Edits to a minibinder against a Clostridium tetraphosphatase

The target was bis(5'-nucleosyl)-tetraphosphatase (asymmetrical) from Clostridium, possibly a single domain of it.

Target sequence: MKFEKSCGAVVYRKIDENLEFLAVKSKLSNRWGFAKGHVEFEETEKETAKREVLEEAGININIHDGFRMKIDYNINENIKKEVIFFLAELSEKPATIDYKEIHEYKWDNFENMLTLLTYNNQKEISKEAYSFLQHKGHN

Starting binder sequence: QPLTPEERRYRKRMRLRYQQAILRSGLSSQERLEAAVAIDDAYGGMLGDLFDLELFPDLEVTRTGIDANGDIVFRIQ

A model of the two together, with the target as the first chain:
């Protein structure tokens, strides 16, 4: 049994009273999704998520406690993949940007985010994140 | 030992190149899996995770609930 793990985050920001979410364009498929990537050498899940968002979108984030979403893949009988998504708010802390690693990205409101995302799992991730924020997820 | 930033970037770029080649090849999902396994074996696992879900669009997603750790869980089949 081979096991692989990636981590990422649903990233939001507050513009006045409105929420906007970060969409990142996959360099693999050219489809919109969330920043995520492979867990590297002894990184924690949160370290991976922060690193991938920084690399792909050039921003720092503050990860919410109490929101952790797991997507399990049994690709076949011998290969299992796990993806962990956190919910995180844009941090205004300065970032060192590696422009070679930056993806195309945009901020959009929740409704537009749902139409932008291609796959149902991405739409479901967005809905869970939005629901958490509307109910002010308790820590 | 942790990877240097240069080693990490190199591995990420190589993973992407192989994944893109697999995606553009016109292969079935099963053939793509076989290609990814063969590349992973050839590199002794050094490139890391070649099994991105975007290579396997035929898989269906189901929300299965909340597990013992409190995680919201989806299964892809």
């Amino acid at each position: 049994m081979k096991f692989e793990k990636s981590c990422g985050a649903v990233v939001y920001r507050k513009i006045d009273e409105n929420l906007e979410f970060l969409a990142v364009k996959s360099k693999l498929s050219n489809r919109w999704g969330f920043a995520k990537g492979h867990v590297e050498f002894e990184e924690t899940e949160k370290e991976t998520a922060k690193r991938e968002v920084l690399e792909e979108a050039g921003i720092n984030i503050n990860i919410h406690d109490g929101f952790r979403m797991k997507i399990d893949y049994n690709i076949n009988e011998n290969i299992k993949k796990e993806v962990i998504f956190f919910l995180a708010e844009l941090s205004e802390k300065p970032a060192t940007i590696d422009y070679k690693e930056i993806h195309e990205y945009k901020w959009d409101n929740f409704e537009n985010m749902l139409t932008l995302l291609t796959y149902n799992n991405q739409k479901e991730i967005s809905k869970e994140a939005y629901s958490f924020l509307q109910h002010k997820g308790h820590n | 030992q942790p990877l240097t930033p240069e080693e990490r970037r190199y591995r990420k770029r190589m993973r992407l190149r192989y994944q893109q080649a697999i995606l553009r090849s016109g292969l079935s999902s099963q053939e793509r899996l076989e290609a990814a396994v063969a590349i992973d074996d050839a590199y002794g696992g050094m490139l890391g995770d070649l099994f991105d879900l975007e290579l396997f669009p035929d898989l269906e997603v189901t929300r299965t609930g909340i597990d013992a750790n409190g995680d919201i869980v989806f299964r892809i089949q």

All structures and binding changes described here were computed by a model, and none was observed in an experiment.

The first variant put valine in place of Ile72, on the binder's second strand, and ranked level with the starting design, which remained the baseline. The shorter side chain still reached the target's Glu128 but lost its Met69. Backbone hydrogen bonding persisted to target Lys70 and lapsed at Arg68, suggesting some slack at this end of the strand pairing.

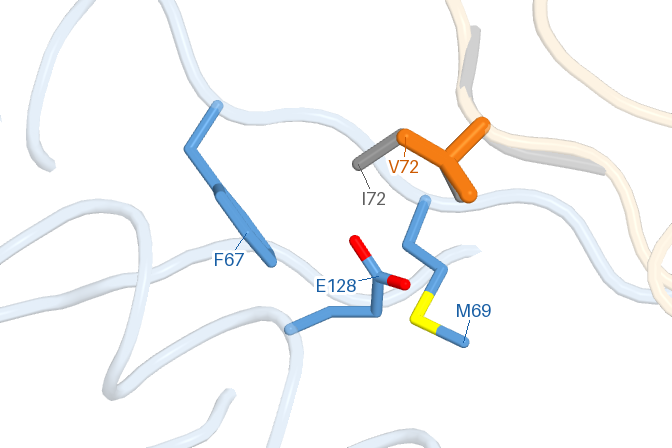
Valine (orange) in place of Ile72 (gray), with target Phe67, Met69 and Glu128 in blue. Each close-up shows one of several predicted models, with close polar atoms joined by dashes; the discussion ignores those that don't recur across predictions.

Combining valine in place of Ile72 with tyrosine in place of Phe74 was predicted to be neutral. Tyrosine preserved the ring's contacts with target Met69, Ile71 and Glu124 and added a hydrogen bond to Glu128, which the binder's Val72 no longer touched. The exchange brought no evident gain, and neither edit was kept.

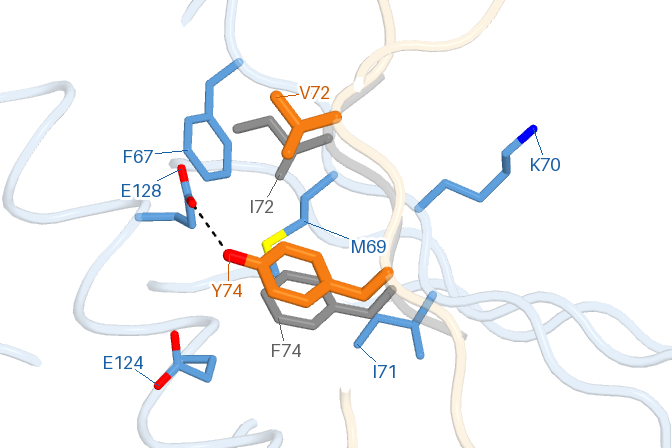
Tyrosine in place of Phe74 and valine in place of Ile72, with target Met69, Ile71, Glu124 and Glu128.

Threonine in place of Val61, on the first strand, left predicted binding about the same and was set aside. Both residues rested against target Asn121. They are similar in shape, and threonine's hydroxyl found no hydrogen-bond partner on the target.

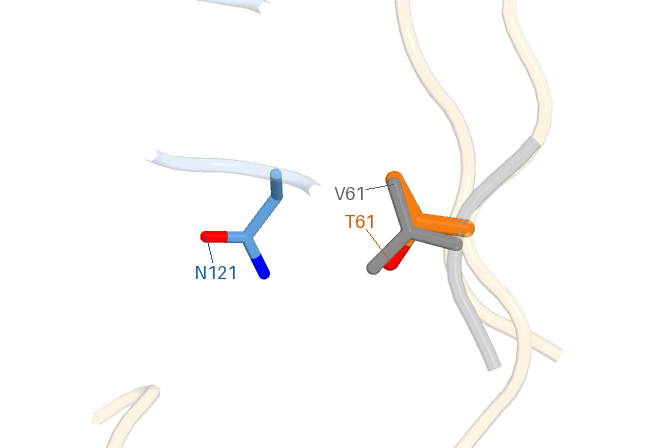
Threonine in place of Val61, beside target Asn121.

With asparagine in place of Asp71, on the second strand, the design ranked alongside the baseline. A salt bridge to target Arg68 became a hydrogen bond, so a neutral polar group seemed to serve as well as a charge. Aspartate stayed.

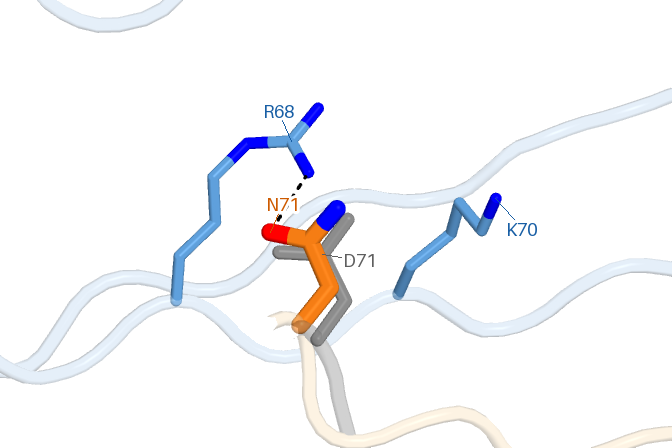
Asparagine in place of Asp71, with target Arg68 and Lys70.

A variant with leucine in place of both Phe74 and Ile76 was predicted to bind more tightly and became the baseline. The binder's second strand kept its backbone pairing with target Lys70 and Asp72. Leu74 still met the target's Met69 and Ile71 but left Glu124, while Leu76 reached target Asn121 as well as Ile71 and Tyr73. The binder's Leu53 and Leu59 also made new contacts with target Tyr73. The leucines may have fitted this largely hydrophobic surface better, although this variant could not separate their effects.

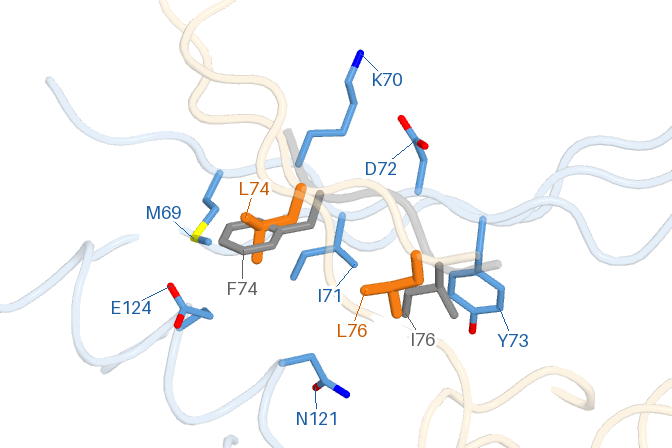
Leucine in place of Phe74 and Ile76, with target Met69, Ile71, Tyr73 and Asn121.

Leucine in place of Phe51 and isoleucine in place of Pro57, both in the binder's long loop, were together predicted to be strongly deleterious and were dropped. Phe51 had lain against target Glu4, Ile75 and Ile79. Leucine touched target Lys81 instead, while retaining the backbone hydrogen bond to Tyr73. Ile57 met target Tyr119 as proline had. Either the lost aromatic surface or a more flexible loop could have been responsible.

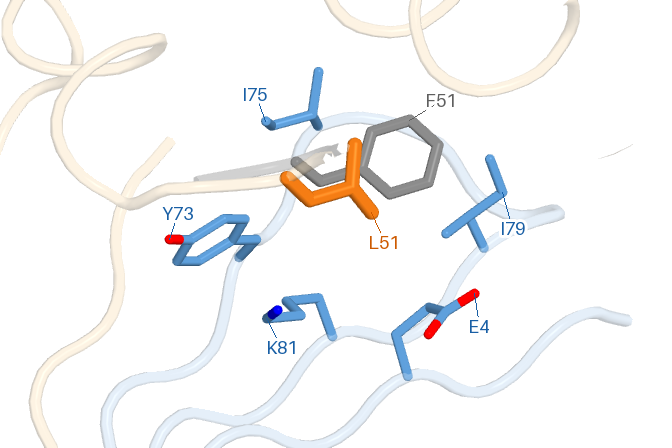
Leucine in place of Phe51, with target Glu4, Ile75, Ile79 and Lys81.

A much weaker binder was expected from histidine in place of Asp49 together with tryptophan in place of Glu54, and the baseline stood. In the loop, Asp49 had formed a hydrogen bond with target Ser6 and a salt bridge with Lys81, whereas histidine kept only the contact with target His38. Trp54 reached the target's Arg31 and Lys36 and still bonded to Ser29, but lost the bond to Ser26. Added bulk apparently could not replace carboxylates among these hydroxyl and basic groups, though neither edit was tested alone.

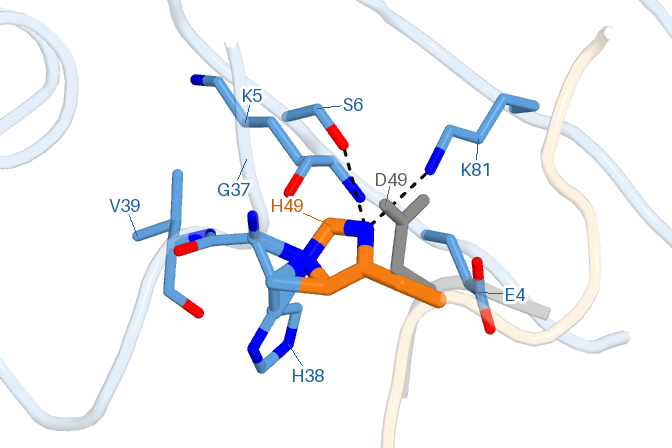
Histidine in place of Asp49, with target Ser6, His38 and Lys81.

Isoleucine in place of Leu76, restoring the starting residue, ranked lower, so leucine stayed. Isoleucine touched the same target residues, but the binder's Phe56 and Leu59 lost target Tyr73, and its Ile72 lost target Phe67. This isolated a preference for leucine at position 76, perhaps because branching farther from the backbone let the surrounding interface settle better.

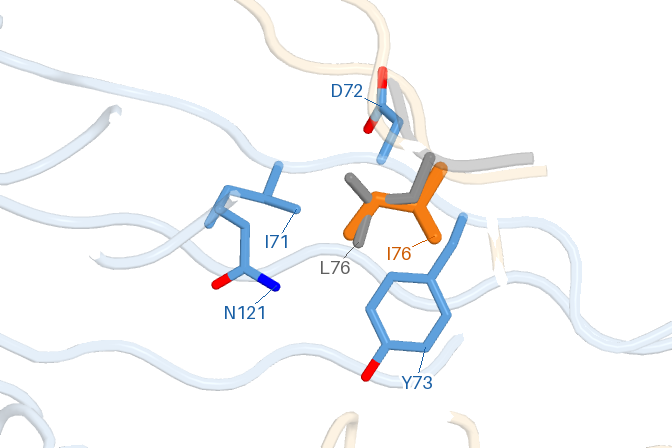
Isoleucine in place of Leu76, with target Ile71, Tyr73 and Asn121.

Methionine in place of Leu33, in the second helix, was predicted to be beneficial and joined the baseline. Both residues leaned on target Ile75. Elsewhere, binder Phe56 gained contact with that isoleucine and binder Arg63 settled against target Glu128, while binder Leu59 left target Tyr73. Flexible methionine may have adapted better to the surface, but the contacts gave no clear explanation.

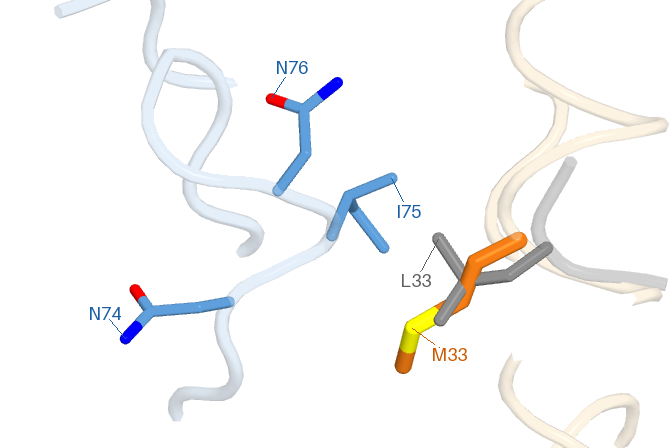
Methionine in place of Leu33, with target Asn74, Ile75 and Asn76.

Methionine in place of Leu74 ranked neither higher nor lower and was not adopted. It maintained the strand pairing and the contacts with target Met69 and Ile71, and extended to target Glu128, against which the binder's Arg63 and Ile72 no longer rested. The site seemed to accept more than one hydrophobic shape.

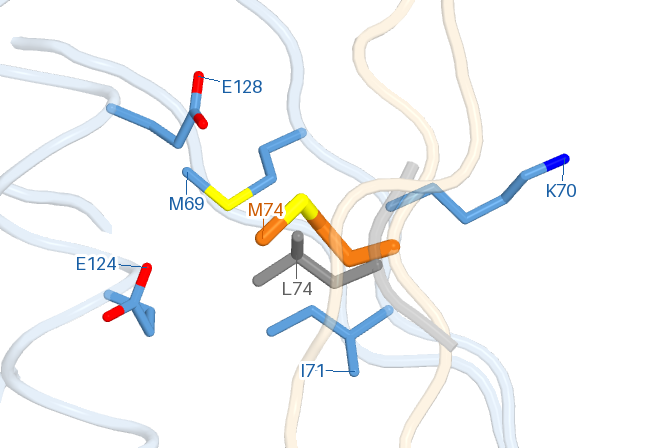
Methionine in place of Leu74, with target Met69, Ile71 and Glu128.

Arginine in place of Tyr10, in the first helix, was predicted to be neutral and was left out. Neither side chain consistently touched the target, which probably explained why so large a chemical change mattered so little.

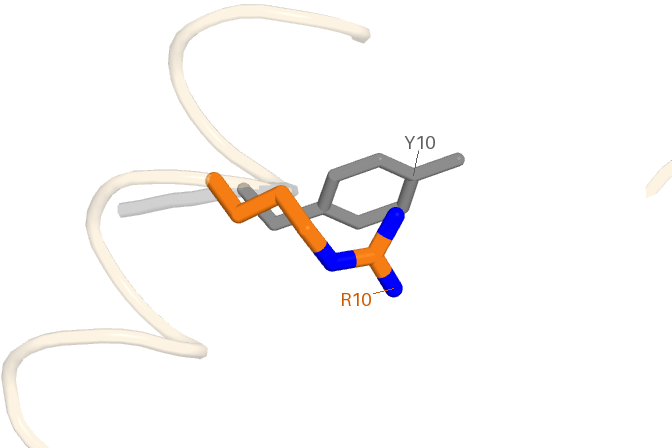
Arginine in place of Tyr10, with no target residue near enough to draw.

With methionine in place of Glu54 and lysine in place of Leu76, the design was predicted to bind far more weakly, and both edits were discarded. Met54 lost the loop's hydrogen bonds to target Ser26 and Ser29 and its contact with Tyr119. Lys76 only grazed target Asp72 and Tyr73, without leucine's backbone pairing, and the binder shifted on the target. Removing a hydrogen-bonding group and bringing charge to a hydrophobic site were both plausible causes.

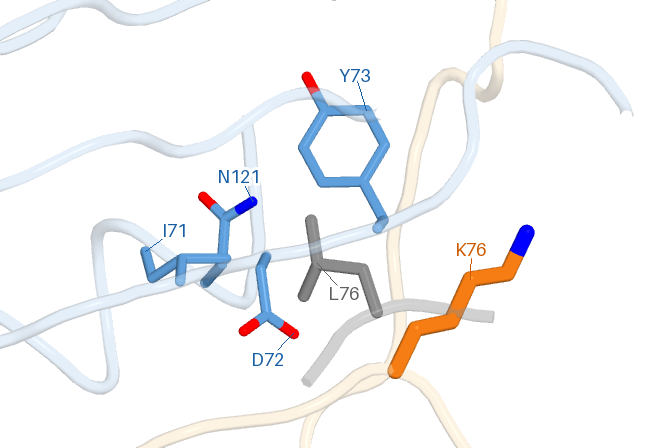
Lysine in place of Leu76, with target Ile71, Asp72, Tyr73 and Asn121.

Predicted binding held steady with arginine in place of Gln30, in the second helix. Glutamine had no lasting partner on the target, whereas arginine hydrogen-bonded to the backbone of target Asn74 and Ile75. The cost of ordering and desolvating a long side chain may have offset those bonds. The baseline kept glutamine.

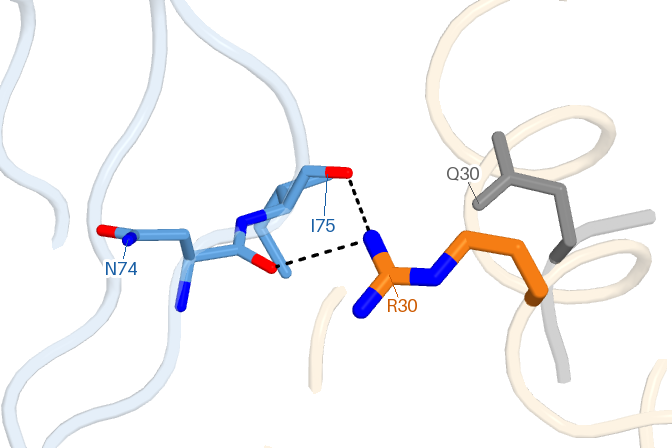
Arginine in place of Gln30, with target Asn74 and Ile75.

Threonine in place of Gln19, paired with leucine in place of Phe51, ranked far lower and was rejected. In the first helix, Thr19 touched target Leu28 as glutamine had. Leu51 retained the target's Glu4 and Ile75 this time, but again traded Ile79 for Lys81. Both variants containing Leu51 had now fallen sharply, which suggested a need for the larger ring without proving it.

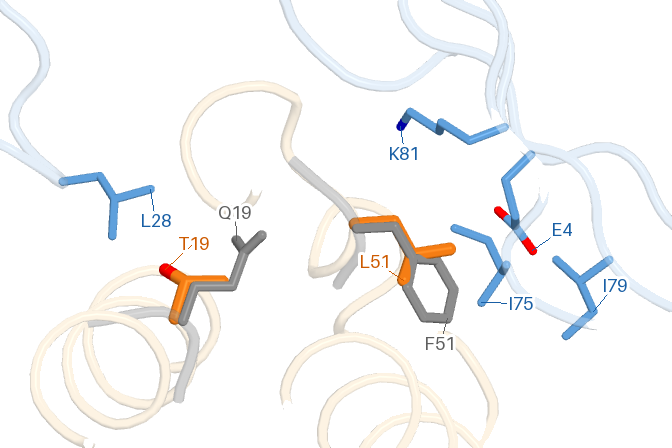
Leucine in place of Phe51 and threonine in place of Gln19, with target Leu28, Ile75, Ile79 and Lys81.

An equally strong binder was expected from tyrosine in place of Phe56 plus asparagine in place of Asp71, and the baseline was unchanged. In the loop, Tyr56 stayed against target Tyr73 but lost Ile75, a contact that therefore seemed dispensable. Asn71 again swapped the salt bridge to target Arg68 for a hydrogen bond.

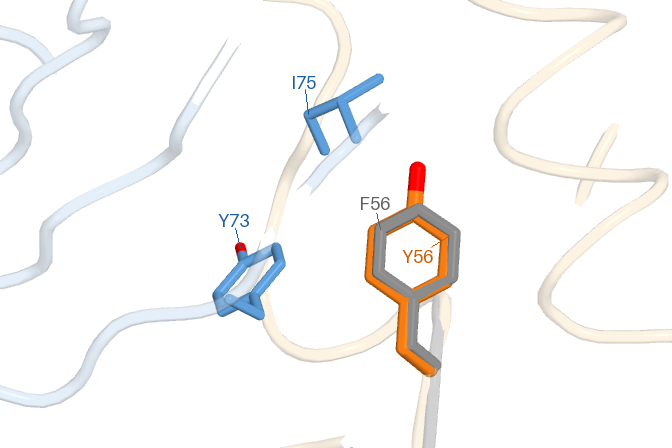
Tyrosine in place of Phe56, with target Tyr73 and Ile75.

Lysine in place of Leu53 with tryptophan in place of Asp71 was predicted to be severely deleterious and was not kept. The model could not place this variant reliably, so its contacts were unknown. The loop's Leu53 had nestled against target Tyr73 and Asn121, where a charge might be hard to accommodate, and tryptophan could not reproduce aspartate's salt bridge to target Arg68. Either edit may have contributed.

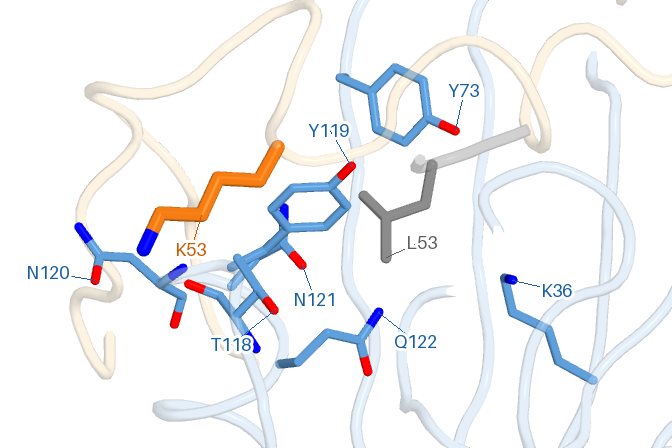
Lysine in place of Leu53, laid onto the baseline's pose, with target Tyr73, Tyr119 and Asn121.

The best design overall carried methionine in place of Leu33 and leucine in place of both Phe74 and Ile76. It was predicted to bind far more tightly than the starting design, with a confidently modelled interface.

Final binder sequence: QPLTPEERRYRKRMRLRYQQAILRSGLSSQERMEAAVAIDDAYGGMLGDLFDLELFPDLEVTRTGIDANGDIVLRLQ

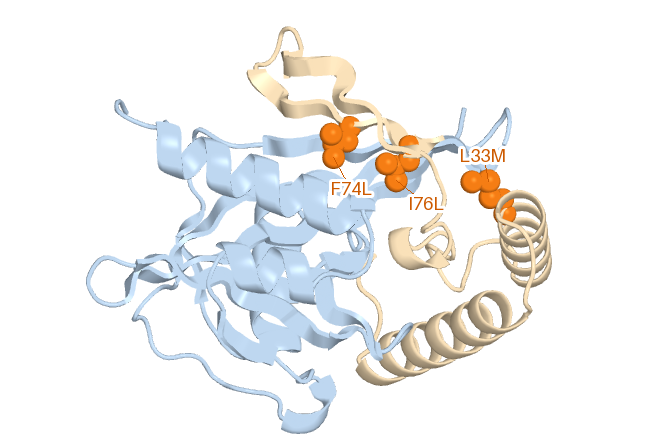
The final complex, with the target pale blue, the binder pale orange and the side chains that differ from the start as orange spheres.

The predictions favored a binder whose second strand paired with the target's backbone from Arg68 to Asp72 and covered its Met69, Ile71 and Tyr73 with hydrophobic side chains. On the binder, that meant leucine at position 76 and leucine or methionine at 74, supported by methionine at 33 against target Ile75. In the loop, where the evidence came only from paired edits, they favored keeping Phe51 and Leu53 for hydrophobic contact, Asp49 for target Ser6 and Lys81, and Glu54 for target Ser26 and Ser29.

Binder positions 10, 30, 56, 61 and 72 tolerated the edits tried, as did 71 with asparagine, but extra peripheral hydrogen bonds brought no predicted gain. The predictions argued against isoleucine at 76 and, with the blame less certain, against lysine at 53 or 76, a smaller side chain at 51, tryptophan at 71, and replacing the binder's Asp49, Glu54 or Pro57.